Biochemist: The target is a HEPN domain-containing protein, with this sequence: MFENFIKTGKVRKSEADKALAKSLIEMSQIHLDFASSIQITEKNASPLLVNYYESLREICEAICSLQGYKVYSHEAFTAYLNEQLKEERLAEKFDRLRKLRNGINYYGKQVSKEETQTSAEEIKQIIKELKEKYLKNLF

The starting minibinder is: MNSEKNRVKWPEILLEYLQEKVNSSEQKKKILKILKKMKPYQKYKIARLKEAQKIDGDEETKQEIIFKEKLLAVVEELIKALES

In silico complex, binder last:
């Protein structure tokens, strides 16, 4: 599965890039701080969820960067988490959040204030776990 | 004729919210600092996506570019509004 993304060019192997990983971790924190500074309302629930998701995606990209993978498809992060890291539960959660974000961005899905509140808490926990397990040595 | 039911509109909604709710000099400085970091990052991500599109121009990549270009425009508008 992850190998299929390499074969199709959606993932490319390159040299490990620690500087890029550090930059992605910083940007993840910026997106998280930005979203957290805004009170969730019914009107802004969707854009806030998308910003929370982006902070998580950037952490996944940082981890991939350390292993020399350039990732061009969000689906490949699900495969990486599941197959390379053996984090099946985190992969399932990421994949659900990815589909929710795609529904918002491309298919007109509307999310409630409560859905964004729940997703934001889940995203914060996933980010904490991934940072502790796979990015601790960069700090 | 040009209306699009499924197009993403949240960058404009967020722009309106921040323009209405950012009132103090301290809030302006904090948000402006964040936005000024987001701007070059969004430009970088757009450039990378356009490189990927040259190799494999699938619909997902095209839609992501459109979305990020809208987001960049909102970030630029917010910076301009908060500096004035």
């Amino acid at each position: 599965m992850f190998e299929n993304f390499i074969k199709t060019g959606k993932v490319r192997k390159s040299e490990a890039d620690k500087a890029l990983a550090k930059s992605l971790i910083e940007m993840s924190q910026i997106h998280l701080d930005f979203a957290s500074s805004i009170q969730i309302t019914e009107k802004n629930a969707s854009p806030l969820l998308v910003n929370y998701y982006e902070s998580l995606r950037e952490i996944c990209e940082a981890i991939c960067s350390l292993q020399g993978y350039k990732v061009y498809s969000h689906e490949a992060f699900t495969a990486y988490l599941n197959e390379q890291l053996k984090e099946e539960r985190l992969a399932e959660k990421f994949d659900r959040l990815r589909k929710l974000r795609n529904g918002i961005n491309y298919y007109g899905k509307q999310v409630s204030k409560e859905e964004t509140q729940t997703s934001a808490e889940e995203i914060k926990q996933i980010i904490k776990e991934l940072k502790e397990k796979y990015l601790k040595n960069l700090f | 004729m040009n209306s699009e039911k499924n197009r993403v509109k949240w960058p404009e909604i967020l722009l309106e919210y921040l323009q209405e709710k950012v009132n103090s000099s301290e809030q302006k400085k904090k948000i402006l600092k964040i936005l000024k970091k987001m701007k070059p990052y969004q430009k970088y991500k757009i450039a990378r996506l356009k490189e990927a599109q040259k190799i494999d121009g699938d619909e997902e990549t095209k839609q992501e570019i459109i979305f990020k270009e809208k987001l960049l425009a909102v970030v630029e508008e917010l910076i301009k509004a908060l500096e004035s």

Structural biologist: Every structure and every change in binding here is a computed prediction, unconfirmed by measurement.

Biochemist: Which way, if any, do the binder mutations Q42Y and T61Q move binding?

Structural biologist: Upward, by prediction, so this design becomes the incumbent. Gln42 only grazes the target's His31, whereas Tyr42 lies against it and forms a hydrogen bond. Position 61 stays peripheral with either residue. The tyrosine, offering both a ring and a hydroxyl, is the likelier contributor, though the mutations come together.

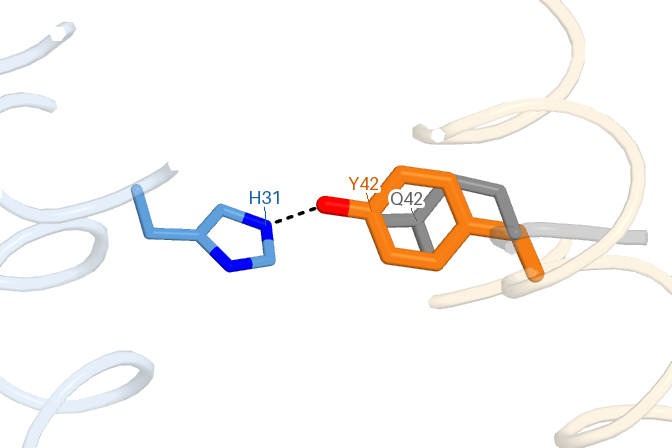
Q42Y beside the target's His31, with the old side chain gray, the new one orange and target residues blue. Here and below, any dashes link polar atoms that lie close in one sampled model; the text goes by what most predictions agree on, which may be fewer bonds.

Biochemist: I'm worried K37R and E64D might wreck binding. Should I be?

Structural biologist: No, predicted binding is about the same, and the incumbent stays. Both preserve charge: Arg37 keeps the salt bridge to the target's Glu26, and the shorter Asp64 still reaches the target's Arg101 and His74.

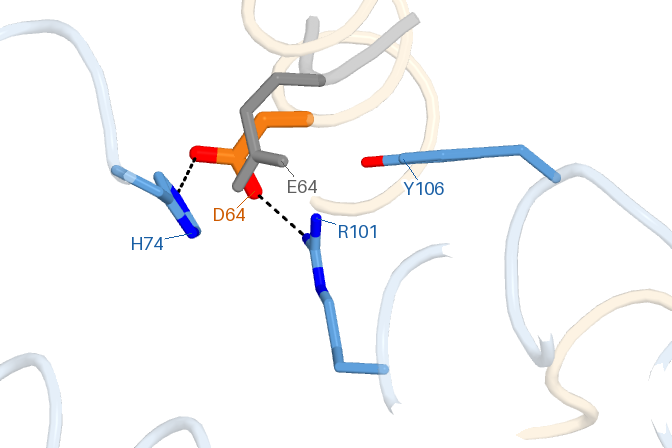
E64D with the target's His74, Arg101 and Tyr106.

Biochemist: Do K21H, K37I, Q61Y and F67Y weaken or strengthen the grip?

Structural biologist: Neither, in the model, so none is kept. Ile37 trades the salt bridge for nonpolar contact with the target's Glu26 and Ile30. Tyr61 hydrogen-bonds to the backbone of target Tyr72, Tyr67 loses Phe67's contacts with target Val50 and Asn105, and His21 makes no lasting contact. The binder also shifts, and gains may offset losses.

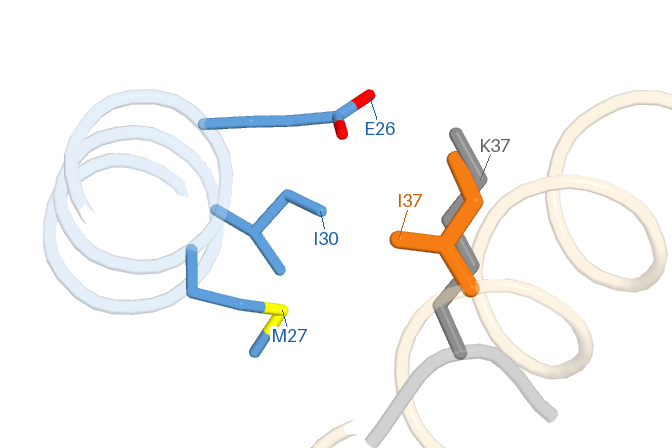
K37I with the target's Glu26, Met27 and Ile30.

Biochemist: In what direction do S3Y, W10D, I34L and A52Y take binding?

Structural biologist: Up, the prediction says, and all are carried forward. Ala52, in helix 2, touches only the target's Tyr72; Tyr52 also reaches target Arg12 and Gly9, hydrogen-bonding to the glycine's backbone. Leu34 settles against the target's Ile30, Asp33 and Phe34, and Tyr3 finds its Tyr106. These additions seem to outweigh Asp10 giving up most of the tryptophan's contact with target Pro47.

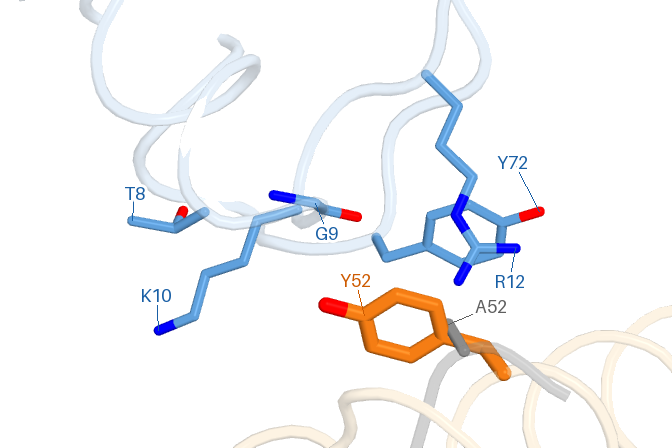
A52Y with the target's Thr8, Gly9, Lys10, Arg12 and Tyr72.

Biochemist: Should I fear for binding with R7L, Y52M, D58Q and Q63W?

Structural biologist: Yes, it is predicted to worsen, so the incumbent stands. Met52 still touches the target's Arg12 and Tyr72 but has no hydroxyl to offer the Gly9 backbone. Neutral Gln58 loses the salt bridge to target Lys10, Trp63 only brushes target Tyr106, and Leu7 makes no contact. Several losses could share the blame.

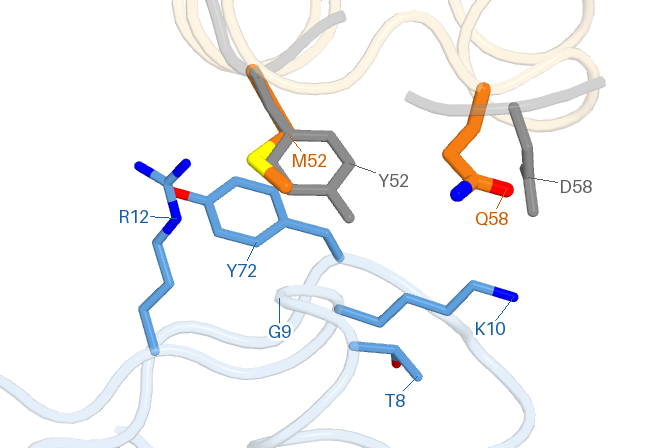
Y52M and D58Q with the target's Thr8, Gly9, Lys10, Arg12 and Tyr72.

Biochemist: Is the hold tighter or looser with R7Q, I13V, L14E and Y17M?

Structural biologist: Looser, as modelled, and we discard them. In helix 1, Ile13 and Leu14 cover the target's Pro47 and its neighbours; the smaller Val13 and charged Glu14 both lose touch. Met17 meets target Asn44 but abandons Ile38 and the Gln39 backbone, while position 7 hardly participates. Stripping this nonpolar cover probably costs binding.

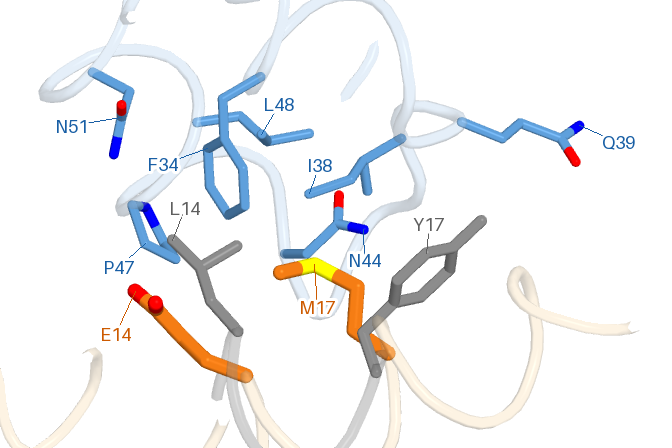
L14E and Y17M with target residues including Ile38, Asn44, Pro47 and Leu48.

Biochemist: Where does binding go with Y3D, E4F, L35F and R48M?

Structural biologist: Sharply down in the prediction, so the incumbent remains. Asp3 loses the tyrosine's contact with target Tyr106, and Phe4 engages nothing. Yet Phe35 still meets the target's Phe34, and Met48 rests on its Tyr72 while removing a positive charge near its Lys70. The contacts don't explain so large a drop.

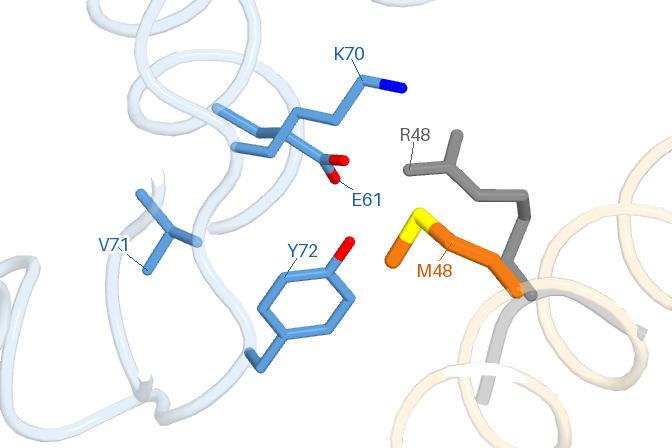
R48M with the target's Glu61, Lys70, Val71 and Tyr72.

Biochemist: Could M38F and Y42L spoil binding?

Structural biologist: Yes, the computed loss is large, and neither is kept. Leu42 loses the tyrosine's ring contact and hydrogen bond with target His31. Phe38 touches the target's Ile30, His31 and Phe34, as methionine does, but the binder's neighbouring Leu34 comes away from that patch. A rigid ring may crowd a site that flexible methionine fits.

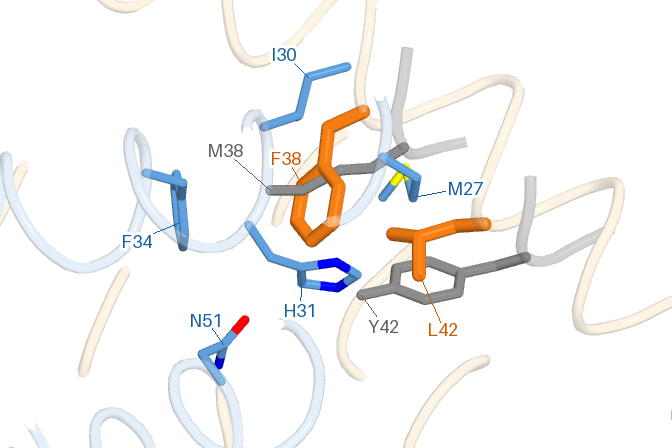
M38F and Y42L with target residues including Ile30, His31 and Phe34.

Biochemist: Do Y17S and K21I strengthen the grip or weaken it?

Structural biologist: They are expected to strengthen it, giving a new incumbent. Ser17 gives up the tyrosine's contacts with target Ile38 and Gln39 but hydrogen-bonds to target Asn44. One helical turn along, Ile21 replaces an unengaged lysine and covers the target's Ser37 and Ile38. The pair seems to divide the work, with isoleucine taking over the nonpolar part.

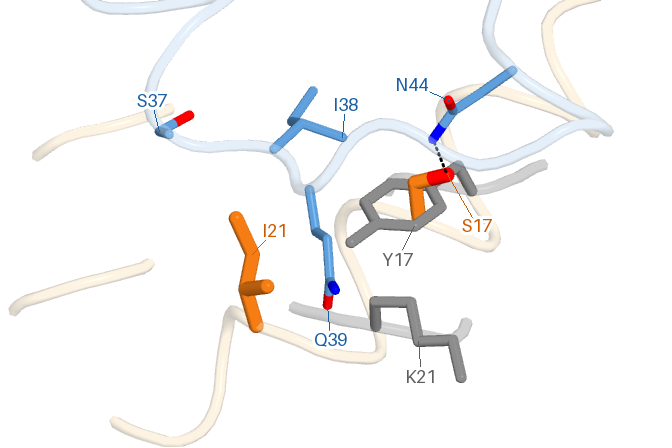
Y17S and K21I with the target's Ser37, Ile38, Gln39 and Asn44.

Biochemist: Do V8K, K37G, R48S and Q63R shift binding either way?

Structural biologist: No, it stays put in the model, as does the incumbent. Lys8 loses valine's contacts with the target's Ser46, Val50 and Ile104, and Gly37 nearly lets go of its Ile30. Position 48 is marginal before and after, and Arg63 keeps the contact with target Tyr106. New contacts elsewhere, including binder Tyr3 with that same tyrosine, may compensate.

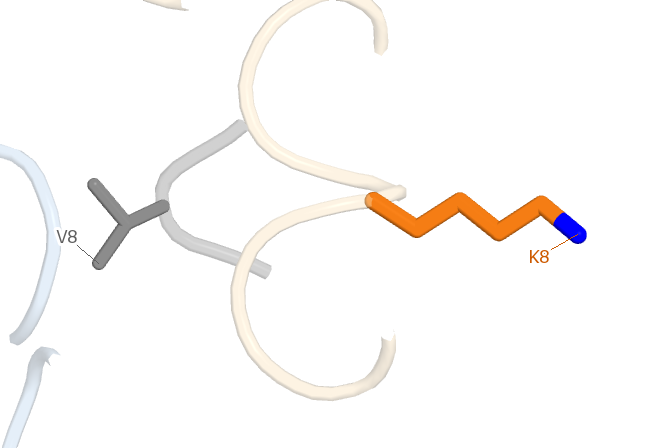
V8K, with the old binder laid onto the new pose and no target residue close enough to draw.

Biochemist: Are V8Y, Y52S, D58E and E60H cause for worry?

Structural biologist: Yes, predicted binding falls, and they are dropped. Ser52 hydrogen-bonds to target Arg12 but no longer reaches Gly9. Glu58 loses the salt bridge to target Lys10 despite keeping its charge, so length may matter. His60 loses the hydrogen bond to target Ser73, and Tyr8 loses valine's contacts. Both designs replacing Tyr52 also replace Asp58, so their effects can't be separated.

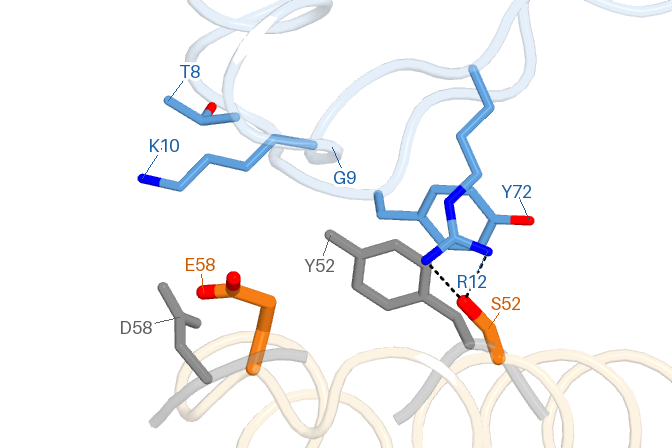
Y52S and D58E with the target's Thr8, Gly9, Lys10, Arg12 and Tyr72.

Biochemist: Do E60V and Q63T loosen or tighten the hold?

Structural biologist: They loosen it, by prediction, leaving the incumbent in place. Thr63 still touches target Tyr106, but Val60 cannot replace the glutamate's hydrogen bond to target Ser73. That bond also disappears with histidine, suggesting Glu60 is useful despite the like charge of the target's nearby Glu75.

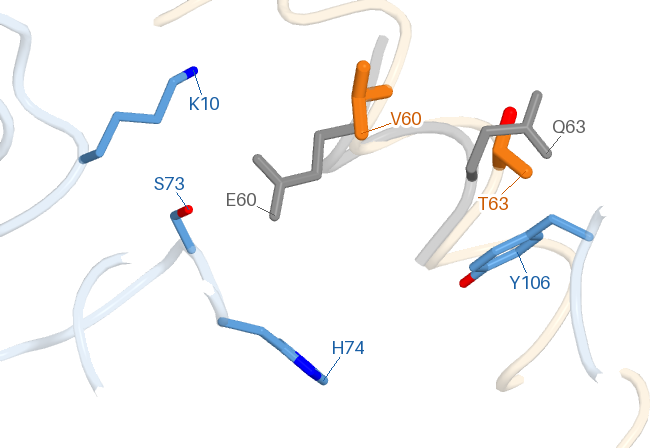
E60V and Q63T with the target's Lys10, Ser73, His74 and Tyr106.

Biochemist: Which way do K5R, I31V, K37R and F67Q push binding?

Structural biologist: Neither way appreciably, as computed, so we keep the incumbent. Gln67 exchanges the ring's contacts with target Val50 and Tyr106 for a hydrogen bond to Asn105. Arg37 pairs with target Glu26, Val31 touches target Phe34, and Arg5 stays at the fringe. Position 37 looks permissive, since arginine, isoleucine and glycine all appear in designs that hold level.

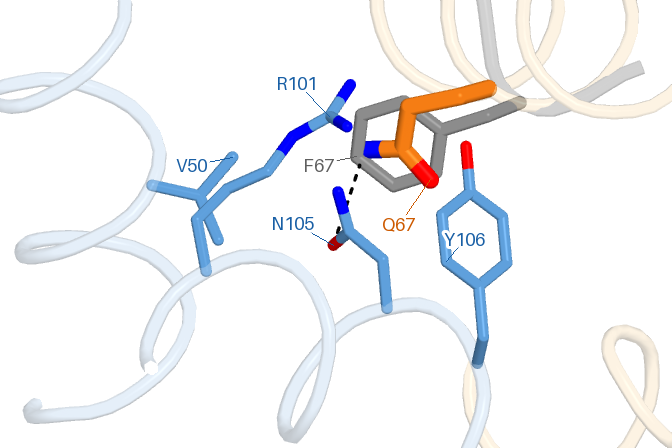
F67Q with the target's Val50, Arg101, Asn105 and Tyr106.

Biochemist: Need I worry about E64W and L78Y?

Structural biologist: Yes, modelled binding is far worse, and both are rejected. Glu64, in helix 3, forms a salt bridge with the target's Arg101 and hydrogen bonds with its His74 and Tyr106. Tryptophan lies against target Arg57, Tyr72 and His74 but supplies none of those bonds. Tyr78 makes no contact, where leucine has little. Since aspartate is tolerated at 64, the lost carboxylate is the likely cause.

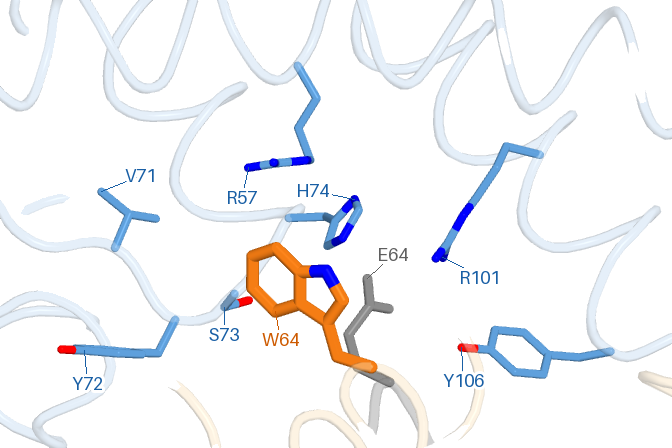
E64W with target residues including Arg57, Tyr72, His74, Arg101 and Tyr106.

Biochemist: Is the grip weaker or stronger with N2D, Q61T, K68Y and E77M?

Structural biologist: Stronger, by prediction, and this becomes the incumbent. Lys68 puts a positive charge near the target's Arg57 and Arg101. Tyr68 removes that repulsion and hydrogen-bonds to target Glu54 and Arg57, which plausibly explains the gain. Positions 2 and 77 stay clear of the target, and returning to Thr61 sacrifices a hydrogen bond to the backbone of target Tyr72.

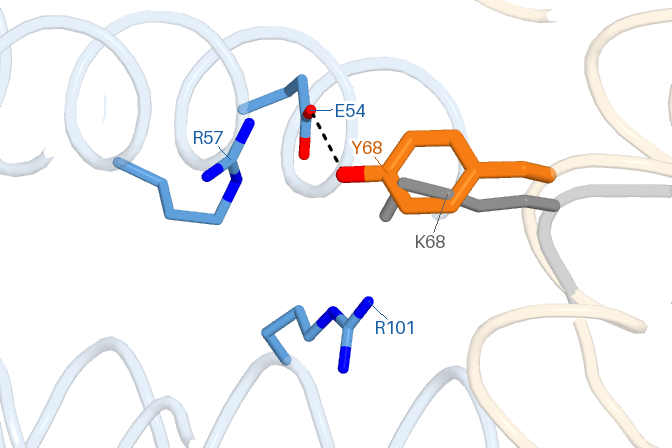
K68Y with the target's Glu54, Arg57 and Arg101.

Biochemist: In what direction do L14A, M38N, D56N and F67R move binding?

Structural biologist: Steeply downward in the prediction, so the incumbent stays. The mutations remove nonpolar side chains facing the target's Pro47, Phe34 and Val50, along with Asp56's charge opposite its Arg12. The binder can no longer be placed reliably, so the new contacts are unknown and no single mutation can be blamed.

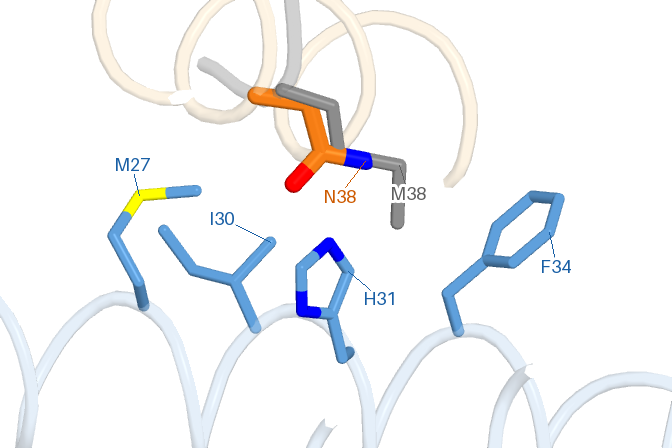
M38N with the target's Met27, Ile30, His31 and Phe34.

Biochemist: Which design is best overall?

Structural biologist: The one that introduces Tyr68, predicted to bind far better than the start, with a confidently modelled interface. It carries N2D, S3Y, W10D, Y17S, K21I, I34L, Q42Y, A52Y, K68Y and E77M: MDYEKNRVKDPEILLESLQEIVNSSEQKKKILKLLKKMKPYYKYKIARLKEYQKIDGDEETKQEIIFYEKLLAVVEMLIKALES

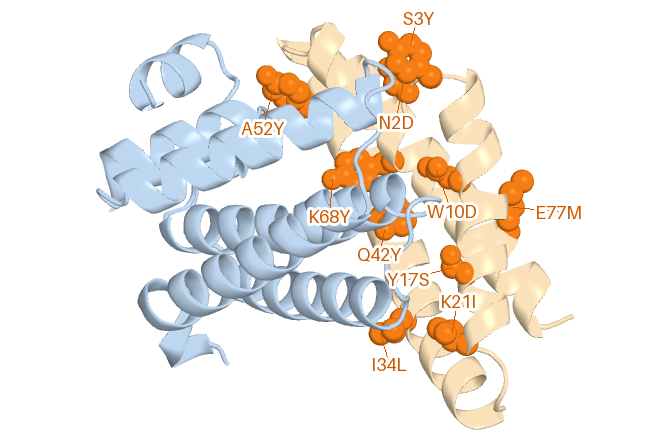
The final complex, with the target pale blue, the binder pale orange and side chains that differ from the start as orange spheres.

Biochemist: What does this target want from a binder?

Structural biologist: The predictions favor nonpolar cover bordered by well-placed polar groups, though mutations made in groups leave individual roles inferred. Binder Leu34 and Met38 cover the target's Ile30 and Phe34, Ile21 its Ile38, and Leu14 its Pro47, with Ile13 and a small polar Ser17 beside its Asn44.

Tyrosines suit binder positions 41, 42, 52 and 68, combining ring contact with hydrogen bonds to the target's Arg57 and Glu58, His31, Gly9 backbone, and Glu54, respectively. Acidic side chains suit binder positions 56, 58, 60 and 64, facing the target's Arg12, Lys10, Ser73 and Arg101. Position 37 allows considerable variety.

The predictions argue against shrinking or charging Leu14, replacing Met38 with a ring or a polar group, removing the interface tyrosines, keeping a positive charge at 68, and trading the carboxylates at 60 or 64 for nonpolar bulk.